# Shaping a nanobody against a YCII-related protein

The target is a YCII-related domain-containing protein from a Candidatus Dojkabacteria bacterium, and the sequence here may be one domain of it. Its binding site combines a helix rich in methionine and aromatic residues with neighbouring strands and loops.

Target sequence: MKKFLLLTIGFEQPTDEIMAEWMKWFESIQEQIVQQVGLQNGKLVLREGVSDLKMDADALTGYLVITAKDMDEALEIAKKCPMITSTKVYEMMENE

Starting nanobody: EVQLVESGGGLVQAGGSLRLSCVASGITVGKNWMAWYRQPPGNERDWVATIYRMLFGYADSVKGRFTVSRDNAKNTLYLQMNSLEPEDTATYYCWDYQNDIWGQGTLVTVSS

Computed backbone of the complex, before any changes:
Amino acid sequence: MKKFLLLTIGFEQPTDEIMAEWMKWFESIQEQIVQQVGLQNGKLVLREGVSDLKMDADALTGYLVITAKDMDEALEIAKKCPMITSTKVYEMMENE
Amino acid sequence: EVQLVESGGGLVQAGGSLRLSCVASGITVGKNWMAWYRQPPGNERDWVATIYRMLFGYADSVKGRFTVSRDNAKNTLYLQMNSLEPEDTATYYCWDYQNDIWGQGTLVTVSS
Repeated sequence: MKKFLLLTIGFEQPTDEIMAEWMKWFESIQEQIVQQVGLQNGKLVLREGVSDLKMDADALTGYLVITAKDMDEALEIAKKCPMITSTKVYEMMENE
Repeated sequence: EVQLVESGGGLVQAGGSLRLSCVASGITVGKNWMAWYRQPPGNERDWVATIYRMLFGYADSVKGRFTVSRDNAKNTLYLQMNSLEPEDTATYYCWDYQNDIWGQGTLVTVSS
């Protein structure tokens, strides 16, 4: 089993319907979730300075670490996500 | 038995801050769809904020001023309220969507 990082992109006021779809999705993958973290109050650090990150349609709002057999399985999981804008999927590298 | 107990309300001047707490028993706040609602005097309950796992959202009227969070070790939901306005005066309730259980409420009064 490999680990994959799923980055949730987007911010939108949830409705009962949206939240119900998220609950269904989380229940379907519960045994594969290693970590889940919501993100807020982001800052962008550049060599020139620091600025606030907006909570808009392009915002990184959360992440999941999941276990999956391979990238194909991770993508099938991500495709079923009731995402706001998009979900970025990365295979996590082992550091030794 | 599911119980939700709000605290932290009080009288505060406009521009001030308060932090509300909702202590839960009989559920795990980190796994349940939790929300804050408020009921202004003589009005209906209005949605304020929602938190579910890594997901959260806010009513337009409080965006940028209020922050919902939780402490899983204390099984407690929080509402940090900054830049308070007289229009924020209300009884604030926490709500567990899955069980349809409300707390008893905590009164926030914002004076001008």

Residues are numbered sequentially along each chain, without an antibody numbering scheme. Of the nanobody's three binding loops, CDR2 supplies most of the starting interface: residues 52 to 56 meet target residues including Trp22, Phe26, Gln36 and Gln40.

Each round mutates the baseline, the best design so far, and is compared with it. All structures and binding effects are computed rather than measured, so they may be mistaken.

## 1. Positions 57 and 58

Q: What happens with alanine in place of Gly57 and aspartate in place of Tyr58, both in CDR2?

A: The pair is predicted to bind far worse and is dropped. Both original residues graze target Phe11, and the tyrosine also brushes target Gln40. The variant cannot be placed reliably, and neither mutation can be singled out.

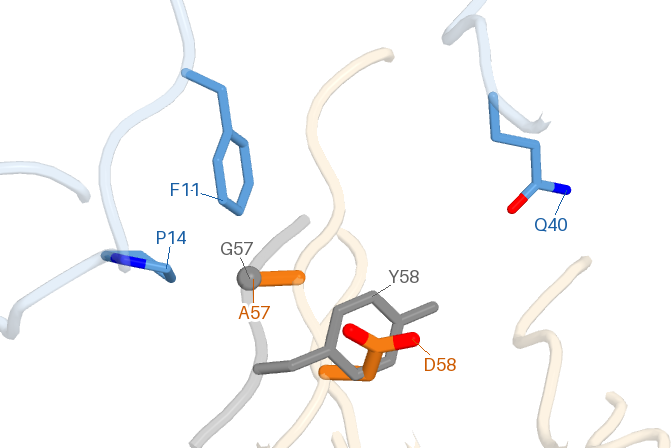
Alanine in place of Gly57 and aspartate in place of Tyr58, with old side chains gray, new ones orange, and target Phe11, Pro14 and Gln40 blue. In every panel, a dashed line is a polar contact in that particular model; the text follows the consensus of the predictions, so the two can differ.

## 2. Position 53

Q: How does leucine fare in place of Arg53 in CDR2?

A: It ranks worse, so arginine stays. Arginine lies against target Phe26 and Gln36 and hydrogen-bonds to target Gln30 and Gln36. Leucine's side chain cannot form such bonds, a plausible cause, although the variant has no trustworthy pose to confirm it.

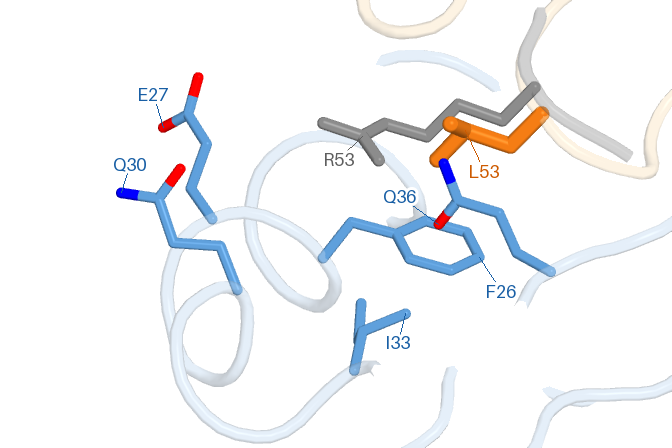
Leucine in place of Arg53, with target Phe26, Gln30 and Gln36.

## 3. Position 97

Q: What does arginine do in place of Tyr97 in CDR3?

A: It is predicted to boost binding and joins the baseline. Tyrosine rests on target Met23, whereas arginine forms a salt bridge with target Asp16, suggesting that charge pairing is worth more here. Binder Met54 also trades contact with target Val37 for Gly62.

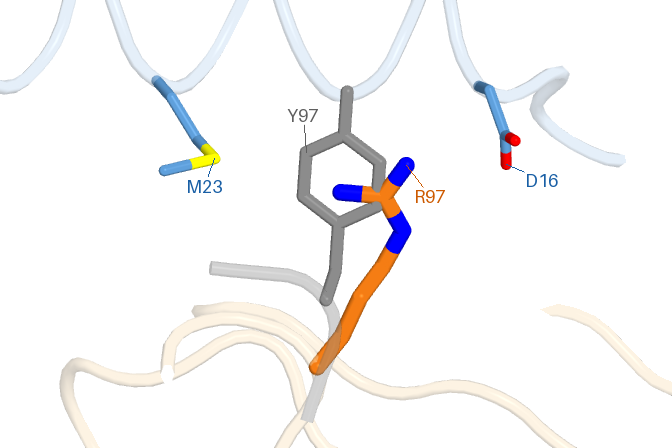
Arginine in place of Tyr97, with target Asp16 and Met23.

## 4. Position 55

Q: What comes of isoleucine in place of Leu55 in CDR2?

A: The variant is predicted to bind more tightly and becomes the baseline. Leucine touches target Met19 and Trp22; isoleucine keeps both and adds Pro14 and Phe26. Branching nearer the backbone seems to suit this hydrophobic surface. Binder Arg53 also regains a hydrogen bond to target Gln36.

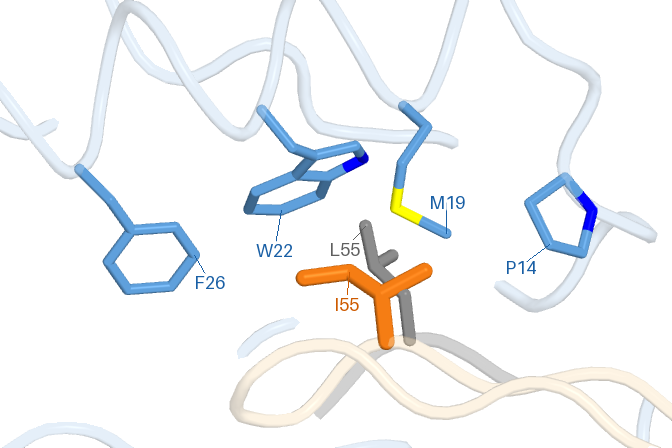
Isoleucine in place of Leu55, with target Pro14, Met19, Trp22 and Phe26.

## 5. Positions 54 and 97

Q: What about valine in place of Met54 in CDR2, with tyrosine in place of Arg97?

A: This ranks far worse, and the baseline stands. Valine keeps target Leu64 but exchanges Thr8, Trp22, Phe26 and Gly62 for Gln36, Val37 and Gly38. Tyrosine gives up the salt bridge to return to target Met23, and binder Ile55 loses much of its packing. Round 3 suggests that the reversal contributes, but valine's share is unknown.

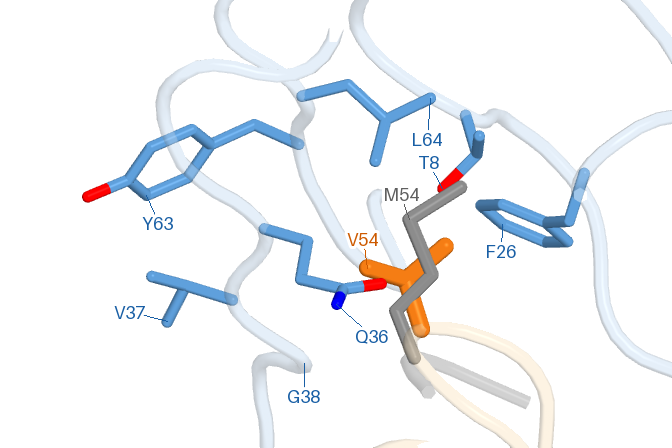
Valine in place of Met54, with target Gln36, Val37, Gly38 and Leu64.

## 6. Positions 53 and 97

Q: How does the design respond to tyrosine in place of both Arg53 and Arg97?

A: It is predicted to bind much more weakly, and neither mutation is kept. Binder Tyr53 still lies against target Phe26 and Gln36 but lacks the hydrogen bond to the latter. Binder Tyr97 loses the salt bridge and finds no lasting partner. Hydrogen bonds to target Gln40 also vanish, so several losses may add up.

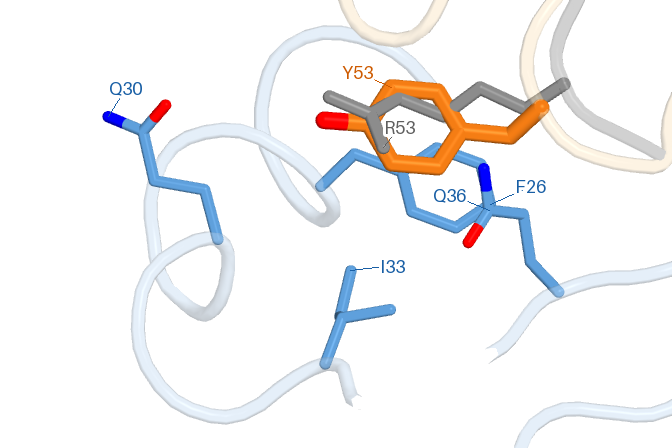
Tyrosine in place of Arg53, with target Phe26, Gln30 and Gln36.

## 7. Position 50

Q: What is the effect of lysine in place of Thr50 in CDR2?

A: It is predicted to be tolerated, ranking about the same, and the baseline is unchanged. Threonine only skims target Met19. Lysine packs against target Pro14 and Met19, hydrogen-bonds to that proline's backbone and forms a salt bridge with target Asp16. Losses elsewhere may cancel these gains: binder Ile55 leaves target Phe26, and binder Phe56 leaves target Leu39 and Gln40.

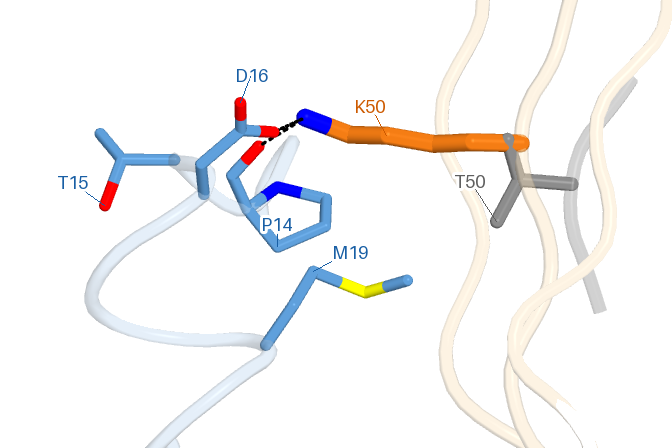
Lysine in place of Thr50, with target Pro14, Asp16 and Met19.

## 8. Position 56

Q: How does arginine perform in place of Phe56 in CDR2?

A: It is predicted to diminish binding and is set aside. Phenylalanine nestles against target Phe11, Leu39, Gln40 and Met55. Arginine instead hydrogen-bonds to target Gln40 and the backbones of target Leu39 and Thr61. These bonds apparently fail to repay the lost ring packing and the contacts shed by neighbouring binder residues.

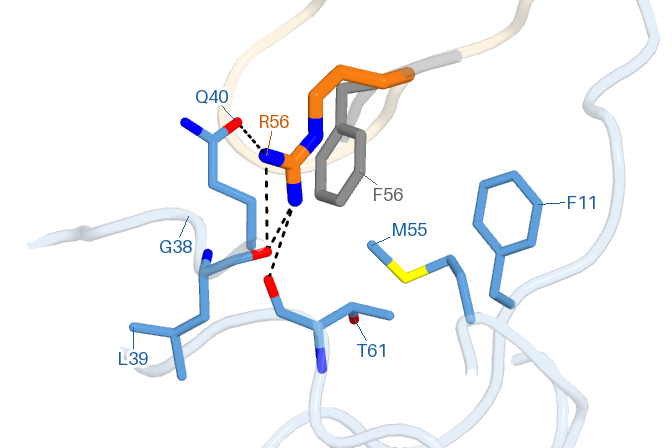
Arginine in place of Phe56, with target Leu39, Gln40 and Thr61.

## 9. Position 56

Q: What happens with isoleucine in place of Phe56?

A: The variant is predicted to bind worse, so phenylalanine remains. Isoleucine only grazes target Phe11, Pro14 and Gln40, and binder Tyr58 and Val68 lose their hydrogen bonds to that glutamine. Being hydrophobic seems insufficient; the patch probably favors a broad ring.

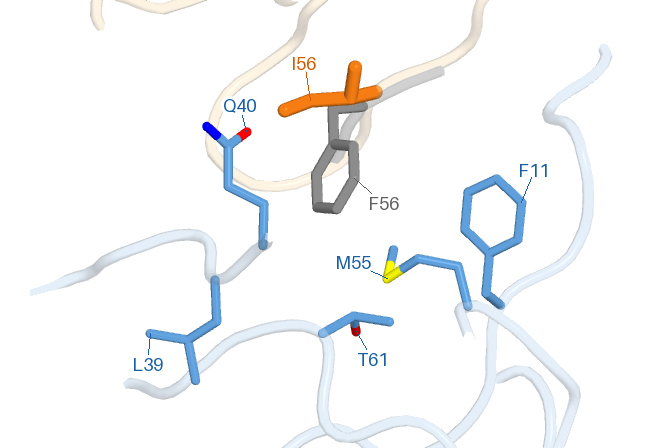
Isoleucine in place of Phe56, with target Phe11, Leu39, Gln40 and Met55.

## 10. Position 53

Q: What does lysine do in place of Arg53?

A: It ranks worse and is not carried forward. Lysine preserves the positive charge and the packing against target Phe26 and Gln36, but not the hydrogen bond to that glutamine. Arginine's longer reach and forked hydrogen-bonding tip may matter more than charge alone.

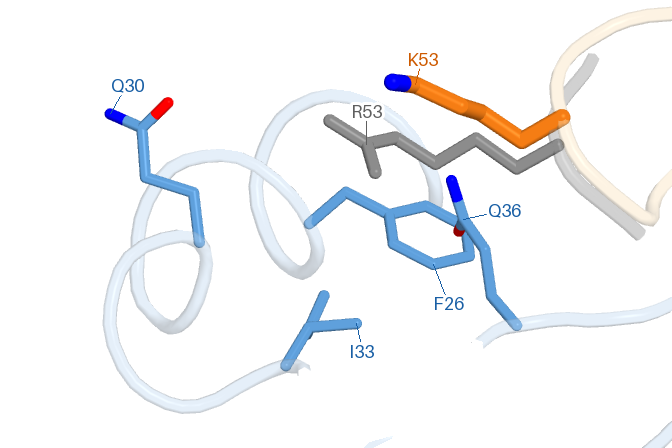
Lysine in place of Arg53, with target Phe26, Gln30 and Gln36.

## 11. Position 58

Q: How does phenylalanine fare in place of Tyr58?

A: The design is predicted to bind more weakly, and tyrosine stays. The residue's backbone still hydrogen-bonds to target Gln13, but removing the hydroxyl removes the bond to target Gln40. That bond is the likely source of the difference.

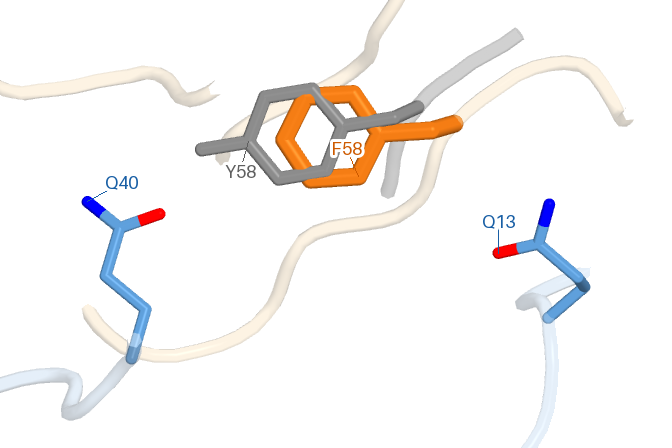
Phenylalanine in place of Tyr58, with target Gln13 and Gln40.

## 12. Position 54

Q: What follows from asparagine in place of Met54?

A: This mutation is predicted to be damaging and is dropped. Methionine sits among target Thr8, Trp22, Phe26, Gly62 and Leu64, whereas asparagine offers only a hydrogen bond to the threonine. A short polar side chain probably fills this largely nonpolar pocket poorly. Binder Arg53 and Ile55 lose contacts too.

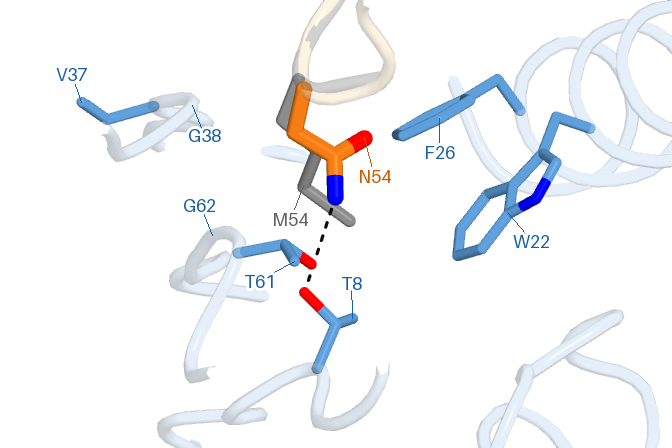
Asparagine in place of Met54, with target Thr8, Trp22, Phe26 and Gly62.

## 13. Position 52

Q: What about phenylalanine in place of Tyr52 in CDR2?

A: It ranks worse, leaving the baseline as it is. Both rings lie against target Met19, Trp22, Met23 and Phe26, so the contacts do not explain the preference for tyrosine.

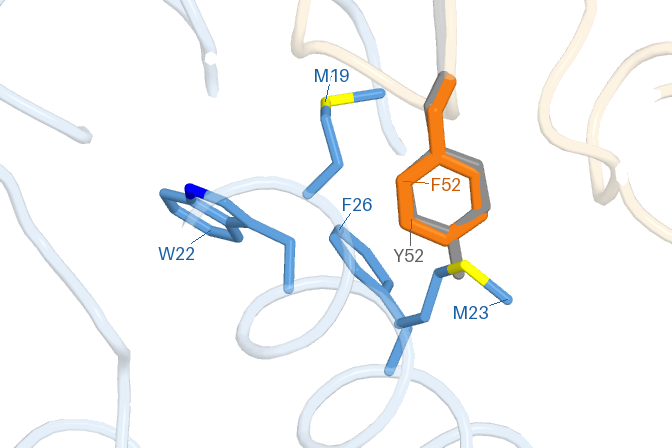
Phenylalanine in place of Tyr52, with target Met19, Trp22, Met23 and Phe26.

## 14. Position 53

Q: How does isoleucine perform in place of Arg53?

A: It is predicted to diminish binding and is discarded. Like lysine, it packs against target Phe26 and Gln36 without the hydrogen bond, again pointing to arginine's polar tip. Binder Ile55, Phe56 and Tyr58 also lose contacts, although binder Thr50 gains packing against target Met19.

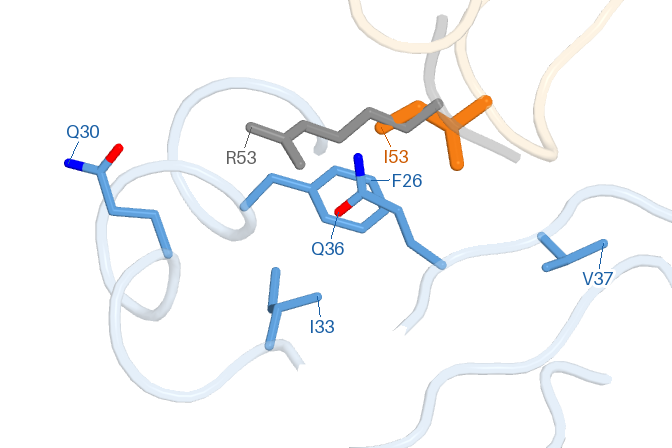
Isoleucine in place of Arg53, with target Phe26, Gln30 and Gln36.

## 15. Position 52

Q: What is the effect of lysine in place of Tyr52?

A: The variant is predicted to bind far worse and is not kept. Tyrosine covers the methionines and aromatic rings of the target helix, while the lysine variant has no dependable placement. Putting a flexible, charged chain on that hydrophobic face is probably costly.

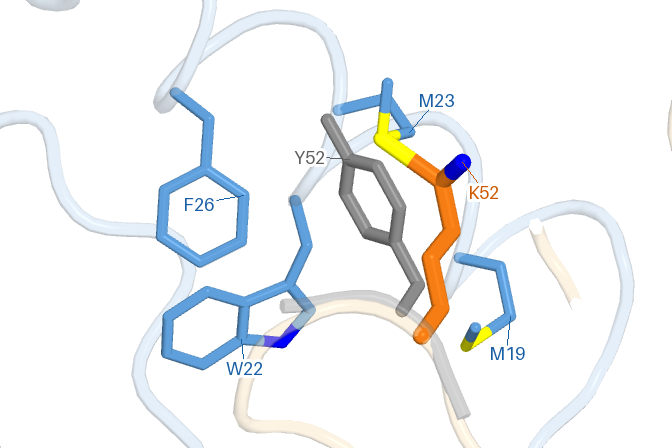
Lysine in place of Tyr52, with target Met19, Trp22, Met23 and Phe26.

## 16. Positions 33 and 55

Q: What comes of phenylalanine in place of Trp33 in CDR1, with methionine in place of Ile55?

A: Together they rank far worse, and the baseline holds. The smaller ring keeps target Met19 and Met23 but loses Asp16. Methionine keeps target Trp22 and Phe26 but loses Pro14 and Met19. Thinner packing near the start of the helix may be responsible, though the two effects cannot be separated.

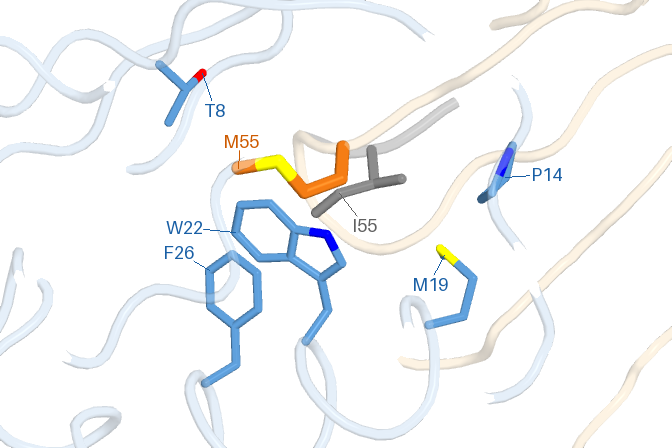
Methionine in place of Ile55, with target Pro14, Met19, Trp22 and Phe26.

## 17. Positions 50 and 54

Q: What happens with lysine in place of Thr50 and isoleucine in place of Met54?

A: The pair is predicted to be advantageous, and both enter the baseline. Lysine again engages target Pro14, Asp16 and Met19. Isoleucine keeps target Thr8, Phe26 and Leu64, and trades Trp22 and Gly62 for the strand residues Gln36, Val37 and Gly38. Since lysine alone makes little difference in round 7, the gain probably comes from isoleucine or from the combination; isoleucine is not tested alone.

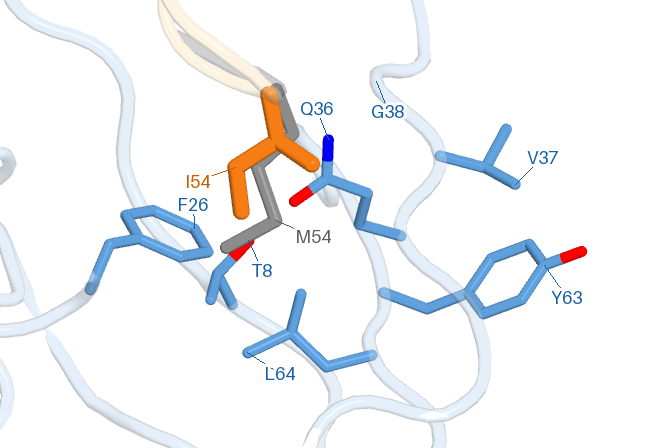
Isoleucine in place of Met54, with target Thr8, Phe26, Val37 and Leu64.

## 18. Positions 52 and 56

Q: How does the design respond to glutamate in place of Tyr52 and asparagine in place of Phe56?

A: It is predicted to bind much more weakly, so both rings stay. Tyrosine covers the target helix and phenylalanine the loop patch around target Leu39. The polar replacements yield no reliable pose. Either could be responsible, since both positions resist earlier single mutations.

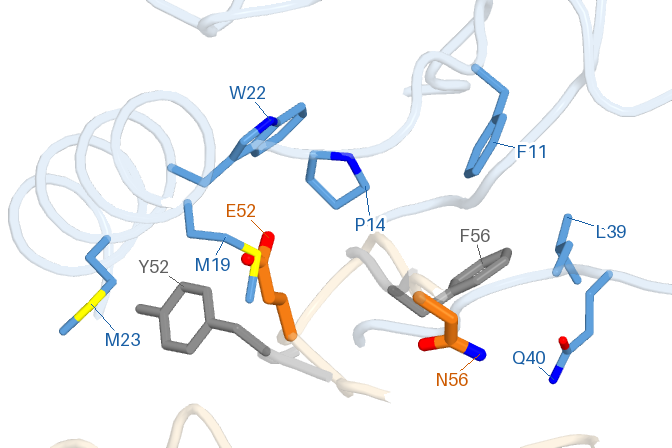
Glutamate in place of Tyr52 and asparagine in place of Phe56, overlaid on the baseline's pose, with target Phe11, Met19, Trp22 and Leu39.

## 19. Position 97

Q: What does serine do in place of Arg97?

A: It ranks worse, and arginine is retained. In this baseline arginine only brushes target Asp16, and serine has no persistent contact. The cost may be indirect: binder Gly30, Ile54 and Gln98 lose contacts with target Gln36, Thr8 and Met23, respectively, although binder Asn32 picks up that methionine.

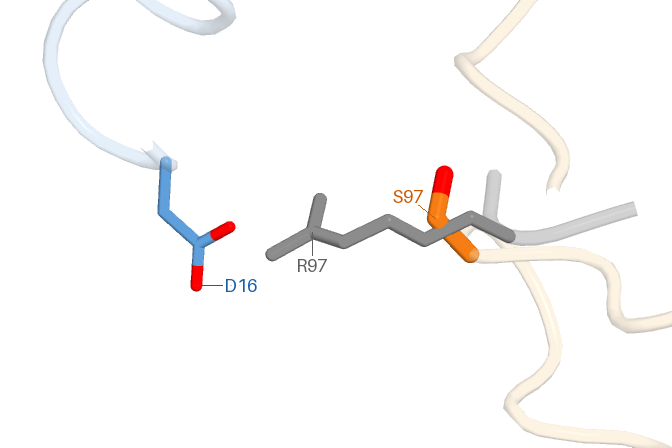
Serine in place of Arg97, with target Asp16.

## What this target wants

The best design is the baseline from round 17, which is predicted to bind far better than the start and has a confidently modelled interface. It carries lysine in place of Thr50, isoleucine in place of both Met54 and Leu55, and arginine in place of Tyr97.

Final nanobody: EVQLVESGGGLVQAGGSLRLSCVASGITVGKNWMAWYRQPPGNERDWVAKIYRIIFGYADSVKGRFTVSRDNAKNTLYLQMNSLEPEDTATYYCWDRQNDIWGQGTLVTVSS

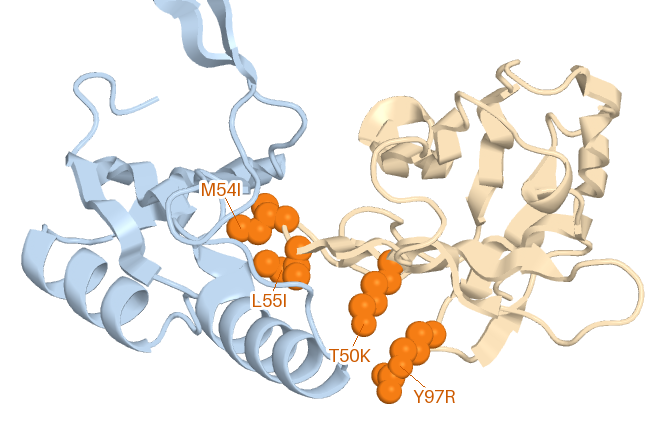
The final complex, with the target pale blue, the binder pale orange, and side chains that differ from the start as orange spheres.

The predictions favor an interface carried by a hydrophobic CDR2. They prefer tyrosine at binder position 52 against the target helix, and phenylalanine at 56 against target Phe11, Leu39 and Met55. Between these rings, isoleucine suits position 55 and, alongside binder Lys50, position 54, where it reaches the target's strands.

Around this core, the predictions favor specific polar partners: binder Arg53 for target Gln30 and Gln36, and the hydroxyl of binder Tyr58 for target Gln40. Near target Asp16 they prefer arginine at binder position 97, while lysine at 50 is only neutral by itself.

They argue against swapping the rings at 52 and 56 for charged or smaller side chains, putting a short polar residue at 54, or surrendering the hydrogen bonds at 53 and 58, even through conservative mutations. In these models, new hydrogen bonds do not make up for lost hydrophobic packing in the core.